# A minibinder against a phage tail tip lysozyme

The starting design was a small helical binder of 73 residues, set against a phage tail tip lysozyme from Lactobacillales. The structures and binding effects described here are plausible, but all were computed and none measured.

Target sequence: MKEGESKLGQQETAKQIWDYLTSRGWSKQSVAALLGNMQSESGIIPDRWESDIVGNMNGGYGLVQWTPATKYIDWAKSNGLVYQDVISQCKRLEWEVANSQQFYHPTMTFAQFTKSTQSPEELADIFIRYYERPLNPNQPVRGTQARYWYNLFQNTTGVLDPKTKQTKEKLRCI

Starting binder sequence: MSFAEALENDPRLRERFARLMRDEYGIRKYDRFREMVRRGEISDDELRAIFERIGLNMTEREFRDFLREYRQQ

Co-folded model of the target and the binder:
């Protein structure tokens, strides 16, 4: 069942990623930046193949479009994980943090990125440039998307949900 | 100057490269481009033509250095 293709499925998947990674100690800002990038890379669909060409191992796969797909899929299999699974893909990101892989910034480690309280927009720009590395990195929409997820989820993780309905209902404005 | 440095220092050059790769090769990420070059899926002559078309002026030594870097394991 492809829940990630609906707007409700996308938000449910995004919430699962948010809850898991913040519980692992990622800052809210860094998870928001990650979600903003995932939205452009995969639509936040974990079982997503580049151009929807299923099985193309030379292209991108998954939430962040690991390229080539074998980079992630072979790792997932060798670790006994179901590679299509959202949490398996979050575990890959955690492995990349722990092993200083994929994120190559001149002055910031991936571990430091996960703890940063820079704005969601700033961190989204860092993530696109130093993790995703598209040929065209000038994509401010990823910052807008990061801000959307930050505003949507910032009062919901690991803490009692504030009872101010006006805050939550205003997040739907964008 | 290396290929990566040239792109980093010249946003218009980078944009022309990104457009060429997207339009003719369907490539949007550096990791995909690096893998194609590493595998020899883009010939030396084709790489020279790409660089000329985007306006990247490399000496012969700089081009050989690019090939050495991108084709190592």
């Amino acid at each position: 069942m492809k829940e990630g293709e609906s707007k409700l499925g996308q938000q449910e998947t995004a919430k699962q990623i948010w809850d898991y990674l913040t519980s692992r100690g990622w800052s809210k800002q860094s998870v928001a930046a990650l979600l903003g990038n995932m939205q452009s890379e995969s639509g936040i669909i974990p079982d997503r193949w580049e151009s929807d060409i299923v099985g193309n191992m030379n292209g991108g796969y998954g939430l962040v479009q690991w390229t080539p797909a074998t980079k992630y899929i072979d790792w997932a299999k060798s670790n006994g994980l179901v590679y299509q699974d959202v949490i398996s893909q979050c575990k890959r990101l955690e492995w990349e943090v722990a092993n200083s892989q994929q994120f190559y910034h001149p002055t910031m480690t991936f571990a430091q990125f996960t703890k940063s309280t820079q704005s969601p927009e700033e961190l989204a720009d860092i993530f696109i440039r130093y993790y995703e590395r598209p040929l065209n990195p000038n994509q401010p929409v990823r910052g807008t998307q990061a801000r959307y997820w930050y505003n949507l989820f910032q009062n919901t993780t690991g803490v009692l949900d504030p009872k101010t309905k006006q805050t939550k209902e205003k997040l739907r404005c964008i | 100057m290396s290929f990566a440095e040239a792109l980093e220092n010249d946003p218009r050059l980078r944009e022309r490269f990104a457009r060429l790769m997207r339009d003719e090769y369907g490539i949007r990420k550096y990791d995909r481009f690096r893998e194609m070059v590493r595998r020899g899926e883009i010939s030396d002559d084709e790489l020279r033509a790409i660089f000329e078309r985007i306006g990247l002026n490399m000496t012969e030594r700089e081009f050989r250095d690019f090939l050495r870097e991108y084709r190592q394991q």

The binder sat mainly on the target loop from R133 to P137. From the binder's helix 2, F17, A18 and M21 packed on target L135, while R14 hydrogen-bonded to its backbone. In the following loop, binder R28 paired backbones with target L135, and K29 formed salt bridges with target E41 and E132. From helix 3, binder Y30 and D31 met target R133, R32 reached target E50 and T67, and R39 hydrogen-bonded to target N58.

Each variant was made from the best design so far and compared with it.

## A18G, R28V and D31G

Binder A18 had packed on target L135 and N136, R28 had bonded to the L135 backbone, and D31 had formed a salt bridge with target R133. The variant was a large predicted loss, with no reliable pose. Lost contacts and helices loosened by glycine could both have contributed.

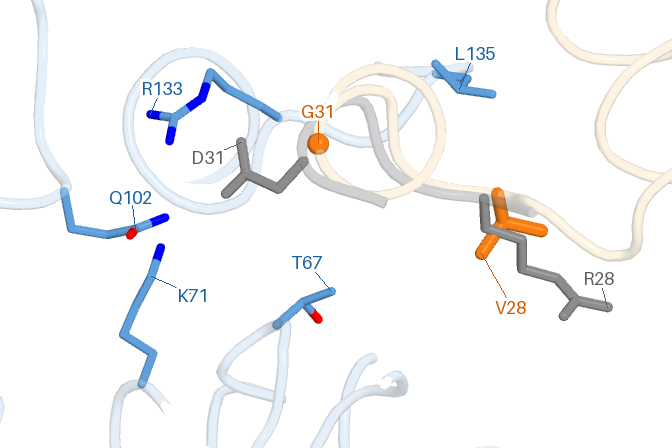
R28V and D31G laid onto the earlier pose near target R133 and L135, with old side chains gray, new ones orange and target residues blue. Here and below, any dashes link polar atoms that lie close in one sampled model; the description keeps to bonds found in a majority of the models.

## D31Y

This change alone replaced the binder aspartate paired with target R133. The modelled interaction became much weaker, and the binder could not be placed with confidence. Tyrosine is bulky and uncharged, so it was probably a poor partner for an arginine that had been meeting a carboxylate.

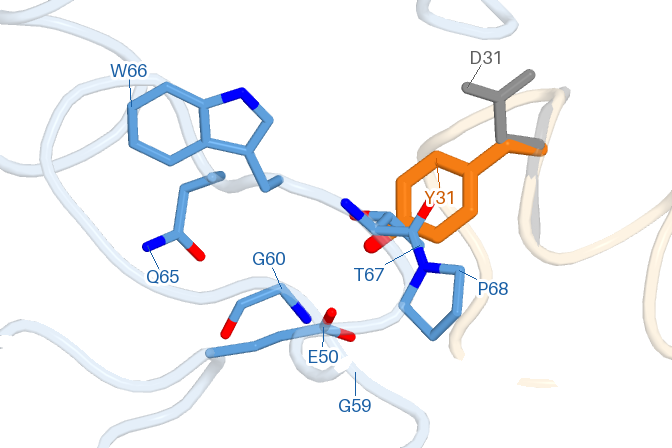
D31Y laid onto the earlier pose, near target E50, Q65, W66 and T67.

## Y30E

Binder Y30 had packed on target R133 and L135 and shared a backbone hydrogen bond with R133. Glutamate here brought a large predicted gain, and this became the best design so far.

E30 kept the backbone bond but gave up the packing. Binder R28 took over from R32 as the salt-bridge partner of target E50, and K29 lost its hydrogen bonds to the backbones of target V64 and Q65. Negative charge near target R133 may have helped, although E30 formed no salt bridge. Removing the ring may also have let the binder loop settle differently.

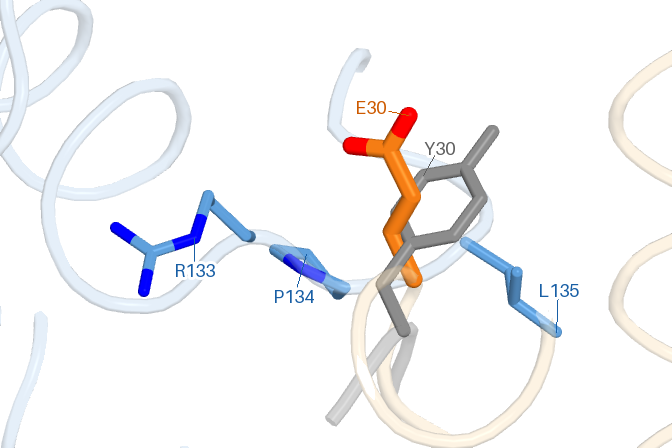
Y30E beside target R133, P134 and L135.

## D65N

Binder D65, in helix 5, had no lasting contact with the target. Removing its charge left the modelled interaction about the same. N65 also stayed clear of the target, and the change was not kept.

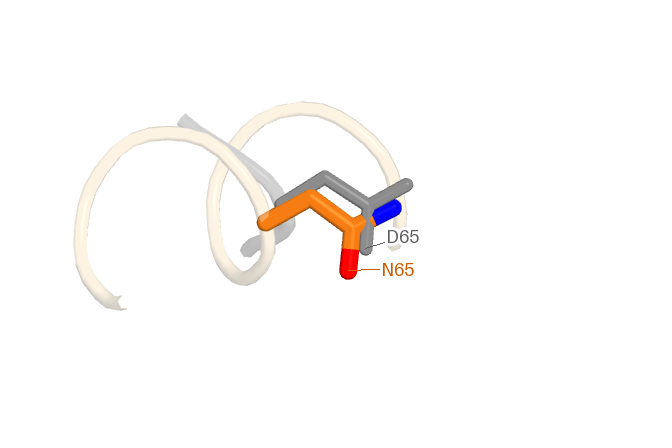
D65N, with no target residue near enough to draw.

## I27R

Binder I27, in the loop before helix 3, had only grazed target L135. A large predicted loss followed the change to arginine, and no dependable pose emerged. So slight a contact hardly explains this; perhaps isoleucine supported the shape of the binder's loop.

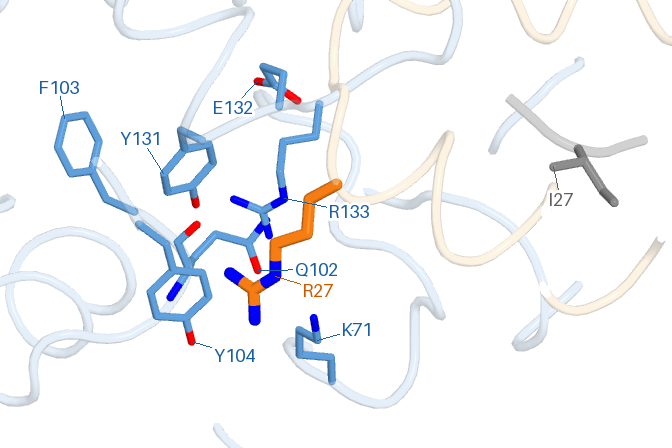
I27R laid onto the earlier pose, near target Y131, E132 and R133.

## R14L, A18G and E30F

Binder R14 had bonded to the target L135 backbone and packed on N136 and P137, while lying near the like charge of target R129. Binder A18 had packed on L135 and N136, and E30 had bonded to the R133 backbone. Together, the changes made the modelled interaction much weaker.

L14 and G18 only brushed the target loop. F30 kept the backbone bond and packed on target R133, P134 and L135, but binder R28 lost its salt bridge with target E50. The added packing apparently could not offset the losses, though no single change can be blamed.

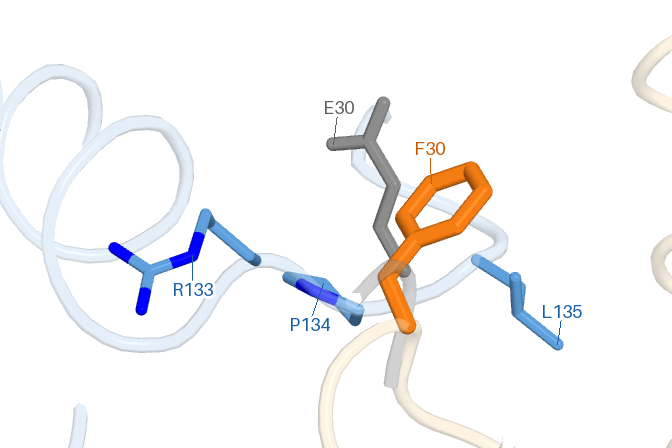
E30F beside target R133, P134 and L135.

## D31Q

Binder D31 still held its salt bridge to target R133. Exchanging it for glutamine gave a large predicted loss. Q31 made no persistent target contact. Since neither a polar amide nor tyrosine could stand in for aspartate, the negative charge was probably what mattered.

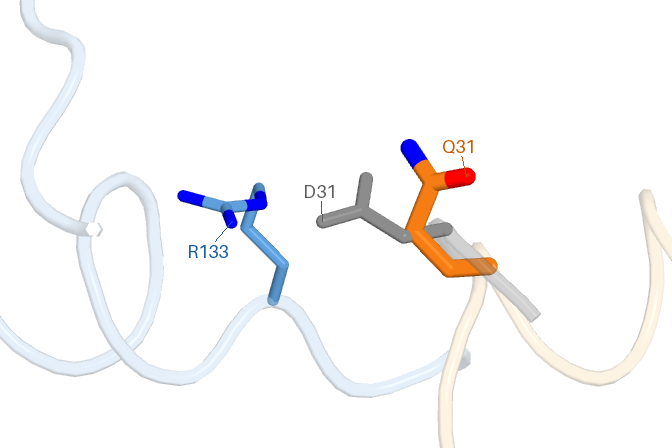
D31Q beside target R133.

## R14A, F17I and I27K

Binder R14 had lain along target L135 to P137, F17 had packed on L135, and I27 had just reached it. The modelled interaction weakened sharply, leaving no trustworthy pose. Smaller side chains and a new charge may have disrupted the nonpolar cradle around target L135.

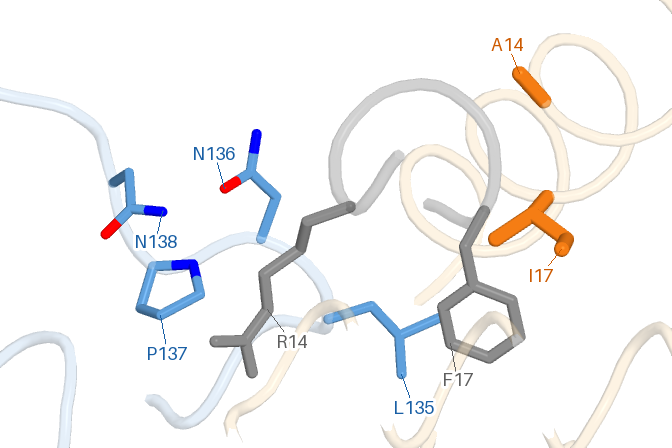
R14A and F17I laid onto the earlier pose, near target L135 to N138.

## R14H

This variant changed only the binder arginine that bonded to the target L135 backbone and packed on N136 and P137. The result was a large predicted loss. H14 kept those same contacts, so they do not explain it. Arginine's reach or charge may have mattered, despite the nearby target R129.

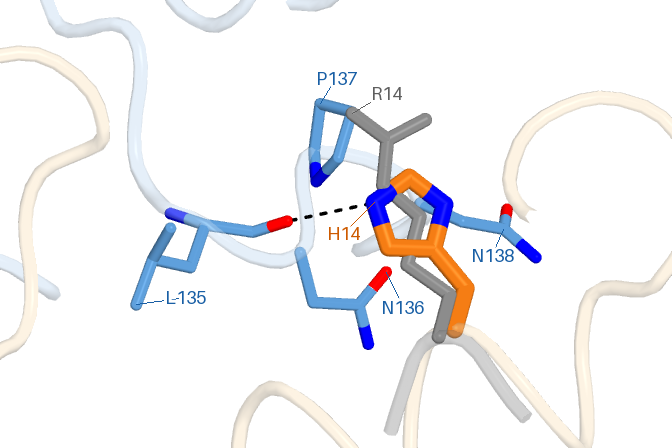
R14H beside target L135, N136, P137 and N138.

## R14L, K29H and E30Y

Binder R14 had lain against the target loop, K29 had bridged target E41 and E132, and E30 had bonded to the R133 backbone. This combination produced a large predicted loss and no convincing pose. Histidine is shorter than lysine and mostly neutral, so it probably served the glutamates poorly. However, the variant also removed R14 and undid Y30E.

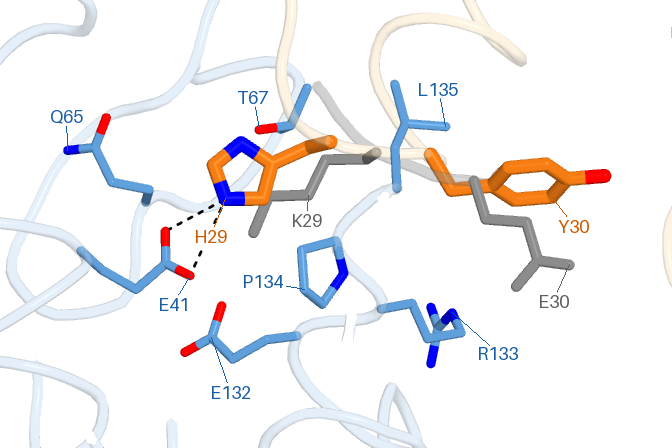
K29H and E30Y near target E41, E132, R133 and L135.

## E41A, E62D and D65N

None of these binder residues had been in sustained contact with the target: E41 lay in a loop, and E62 and D65 in helix 5. The modelled interaction got stronger, and all three changes were carried into the best design so far.

The new side chains also stayed off the target, although binder R32 gained a hydrogen bond to the target N58 backbone. Less negative charge on the binder might have suited the acidic site, but the contacts offer no clear explanation. D65N alone had made no difference, and the other changes were not tested separately.

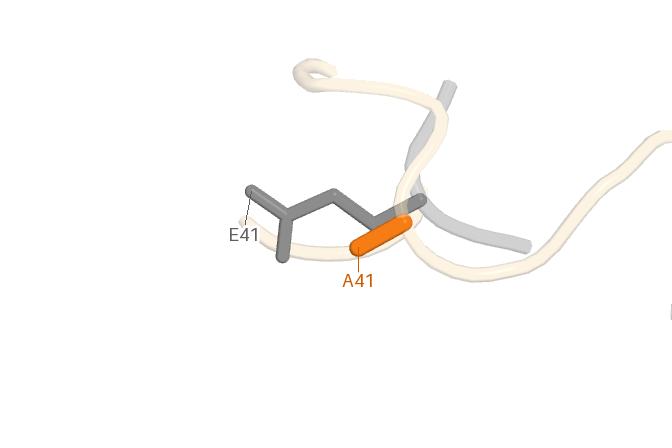
Binder E41A, with no target residue within drawing range.

## N9K

Binder N9, in helix 1, had no regular target partner. Lysine brought no appreciable predicted gain or loss and was not retained. K9 found no partner either. Binder R32 lost its bond to target N58, which suggests that this bond counted for little.

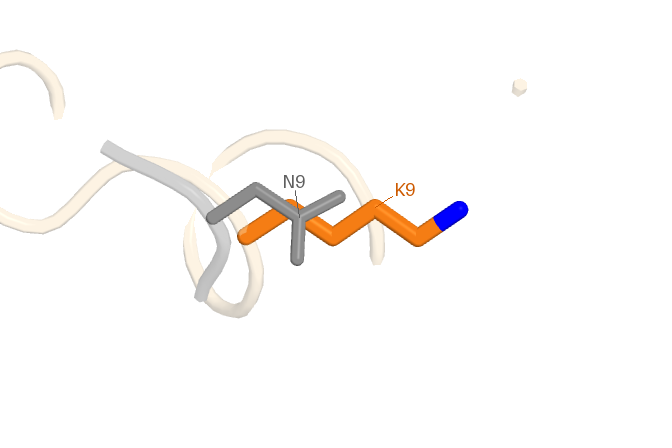
N9K, with no target residue close enough to show.

## I27V, K29E and D31A

Binder I27 had skimmed target L135, K29 had paired with target E41 and E132, and D31 with target R133. The modelled interaction was far weaker, with no settled pose. A glutamate at 29 would face like charges, and alanine at 31 could form no salt bridge, so either might have been responsible.

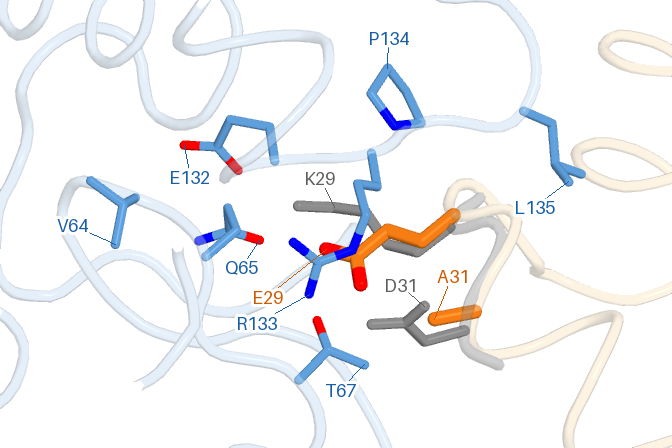
K29E and D31A laid onto the earlier pose, near target E132, R133 and L135.

## K29I, E30V and F33H

Binder K29 had bridged the target glutamates, E30 had bonded to the target R133 backbone, and F33 had packed on target L135. A large predicted loss resulted, and the binder's placement was uncertain. The changes probably mismatched the surface, offering a nonpolar residue to the acids and a polar one to the leucine.

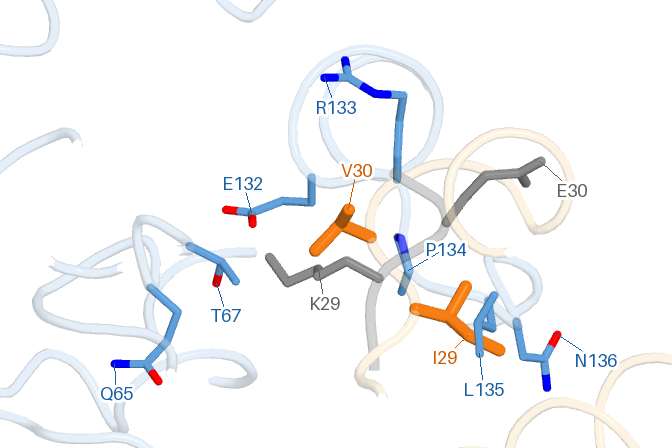
K29I and E30V laid onto the earlier pose, near target E132, R133 and L135.

## R14A, I27L and R28K

Binder R14 had gripped target L135 to P137, I27 had lightly touched L135, and R28 had combined a backbone bond to L135 with a salt bridge to target E50. Although two changes were conservative, the predicted loss was large.

A14 only grazed target N136, and L27 still brushed L135. K28 kept the backbone bond but merely packed on E50. Binder D31 lost its salt bridge with target R133, and a new one between binder E8 and target R129 evidently did not compensate. Losing R14 may have been enough, given the R14H result.

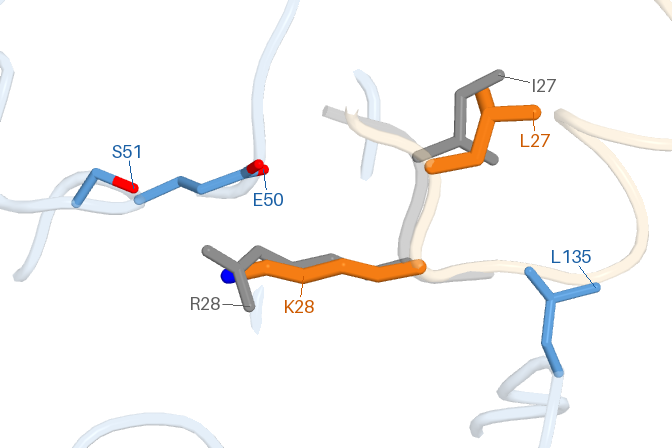
R28K and I27L near target E50, S51 and L135.

## A18L

The methyl group of binder A18 had rested against target L135 and N136. With leucine there, the modelled interaction grew much weaker and no credible pose was found. The larger side chain probably did not fit where helix 2 pressed against the target loop.

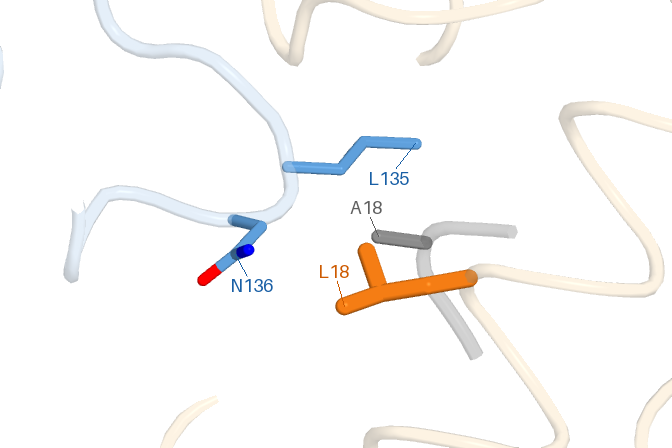
A18L laid onto the earlier pose, beside target L135 and N136.

## R61E

Binder R61, in helix 5, had no stable contact with the target. Reversing its charge left the modelled interaction essentially unchanged, and the change was not kept. E61 also made no lasting contact, and the result argues against a simple rule about the binder's net charge.

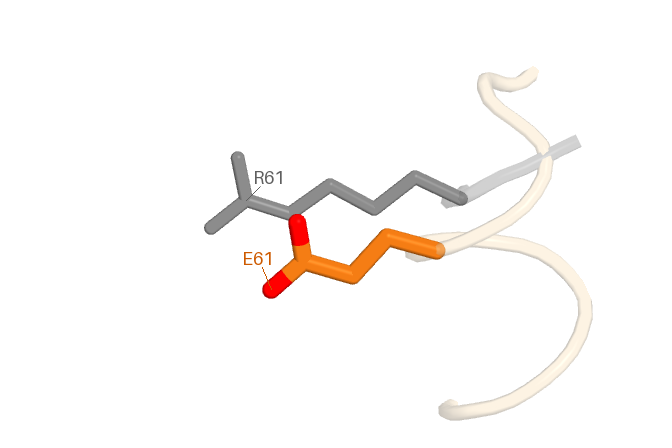
R61E, with no target residue near enough to appear.

## The final design

The best design overall carried Y30E, E41A, E62D and D65N. It was a large predicted gain over the start, and its interface was modelled with confidence.

Final binder sequence: MSFAEALENDPRLRERFARLMRDEYGIRKEDRFREMVRRGAISDDELRAIFERIGLNMTERDFRNFLREYRQQ

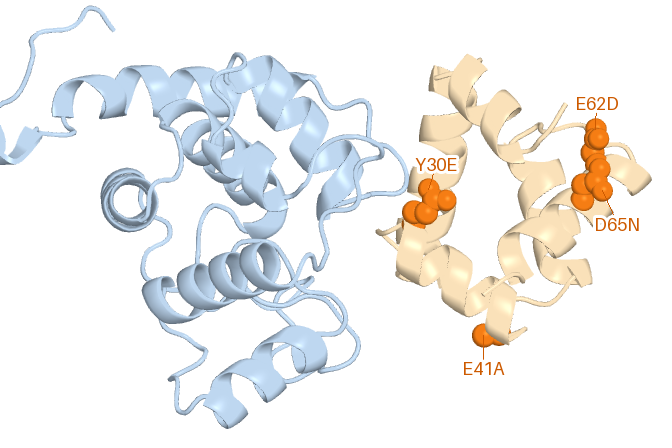
The whole final complex, with the target pale blue, the binder pale orange and side chains that differ from the start as orange spheres.

## What the predictions favor for this target

The predictions favor a nonpolar cradle for target L135, built from binder F17, A18, M21 and F33, with a small side chain at 18. Binder R14 and R28 hold that leucine's backbone, and position 30 holds the backbone of target R133.

Around this core, the predictions favor matched charges: binder K29 for target E41 and E132, R28 for target E50, and D31 for target R133. They also prefer arginine to histidine at 14, glutamate to tyrosine at 30, and isoleucine to arginine at 27.

They argue against bulk at 18, a neutral residue at 31, and replacing R14 or I27. Losing the positive charge at 29 also looks costly, though it was only tested alongside other changes. Binder positions 9, 61 and 65, away from the interface, tolerated the changes tried.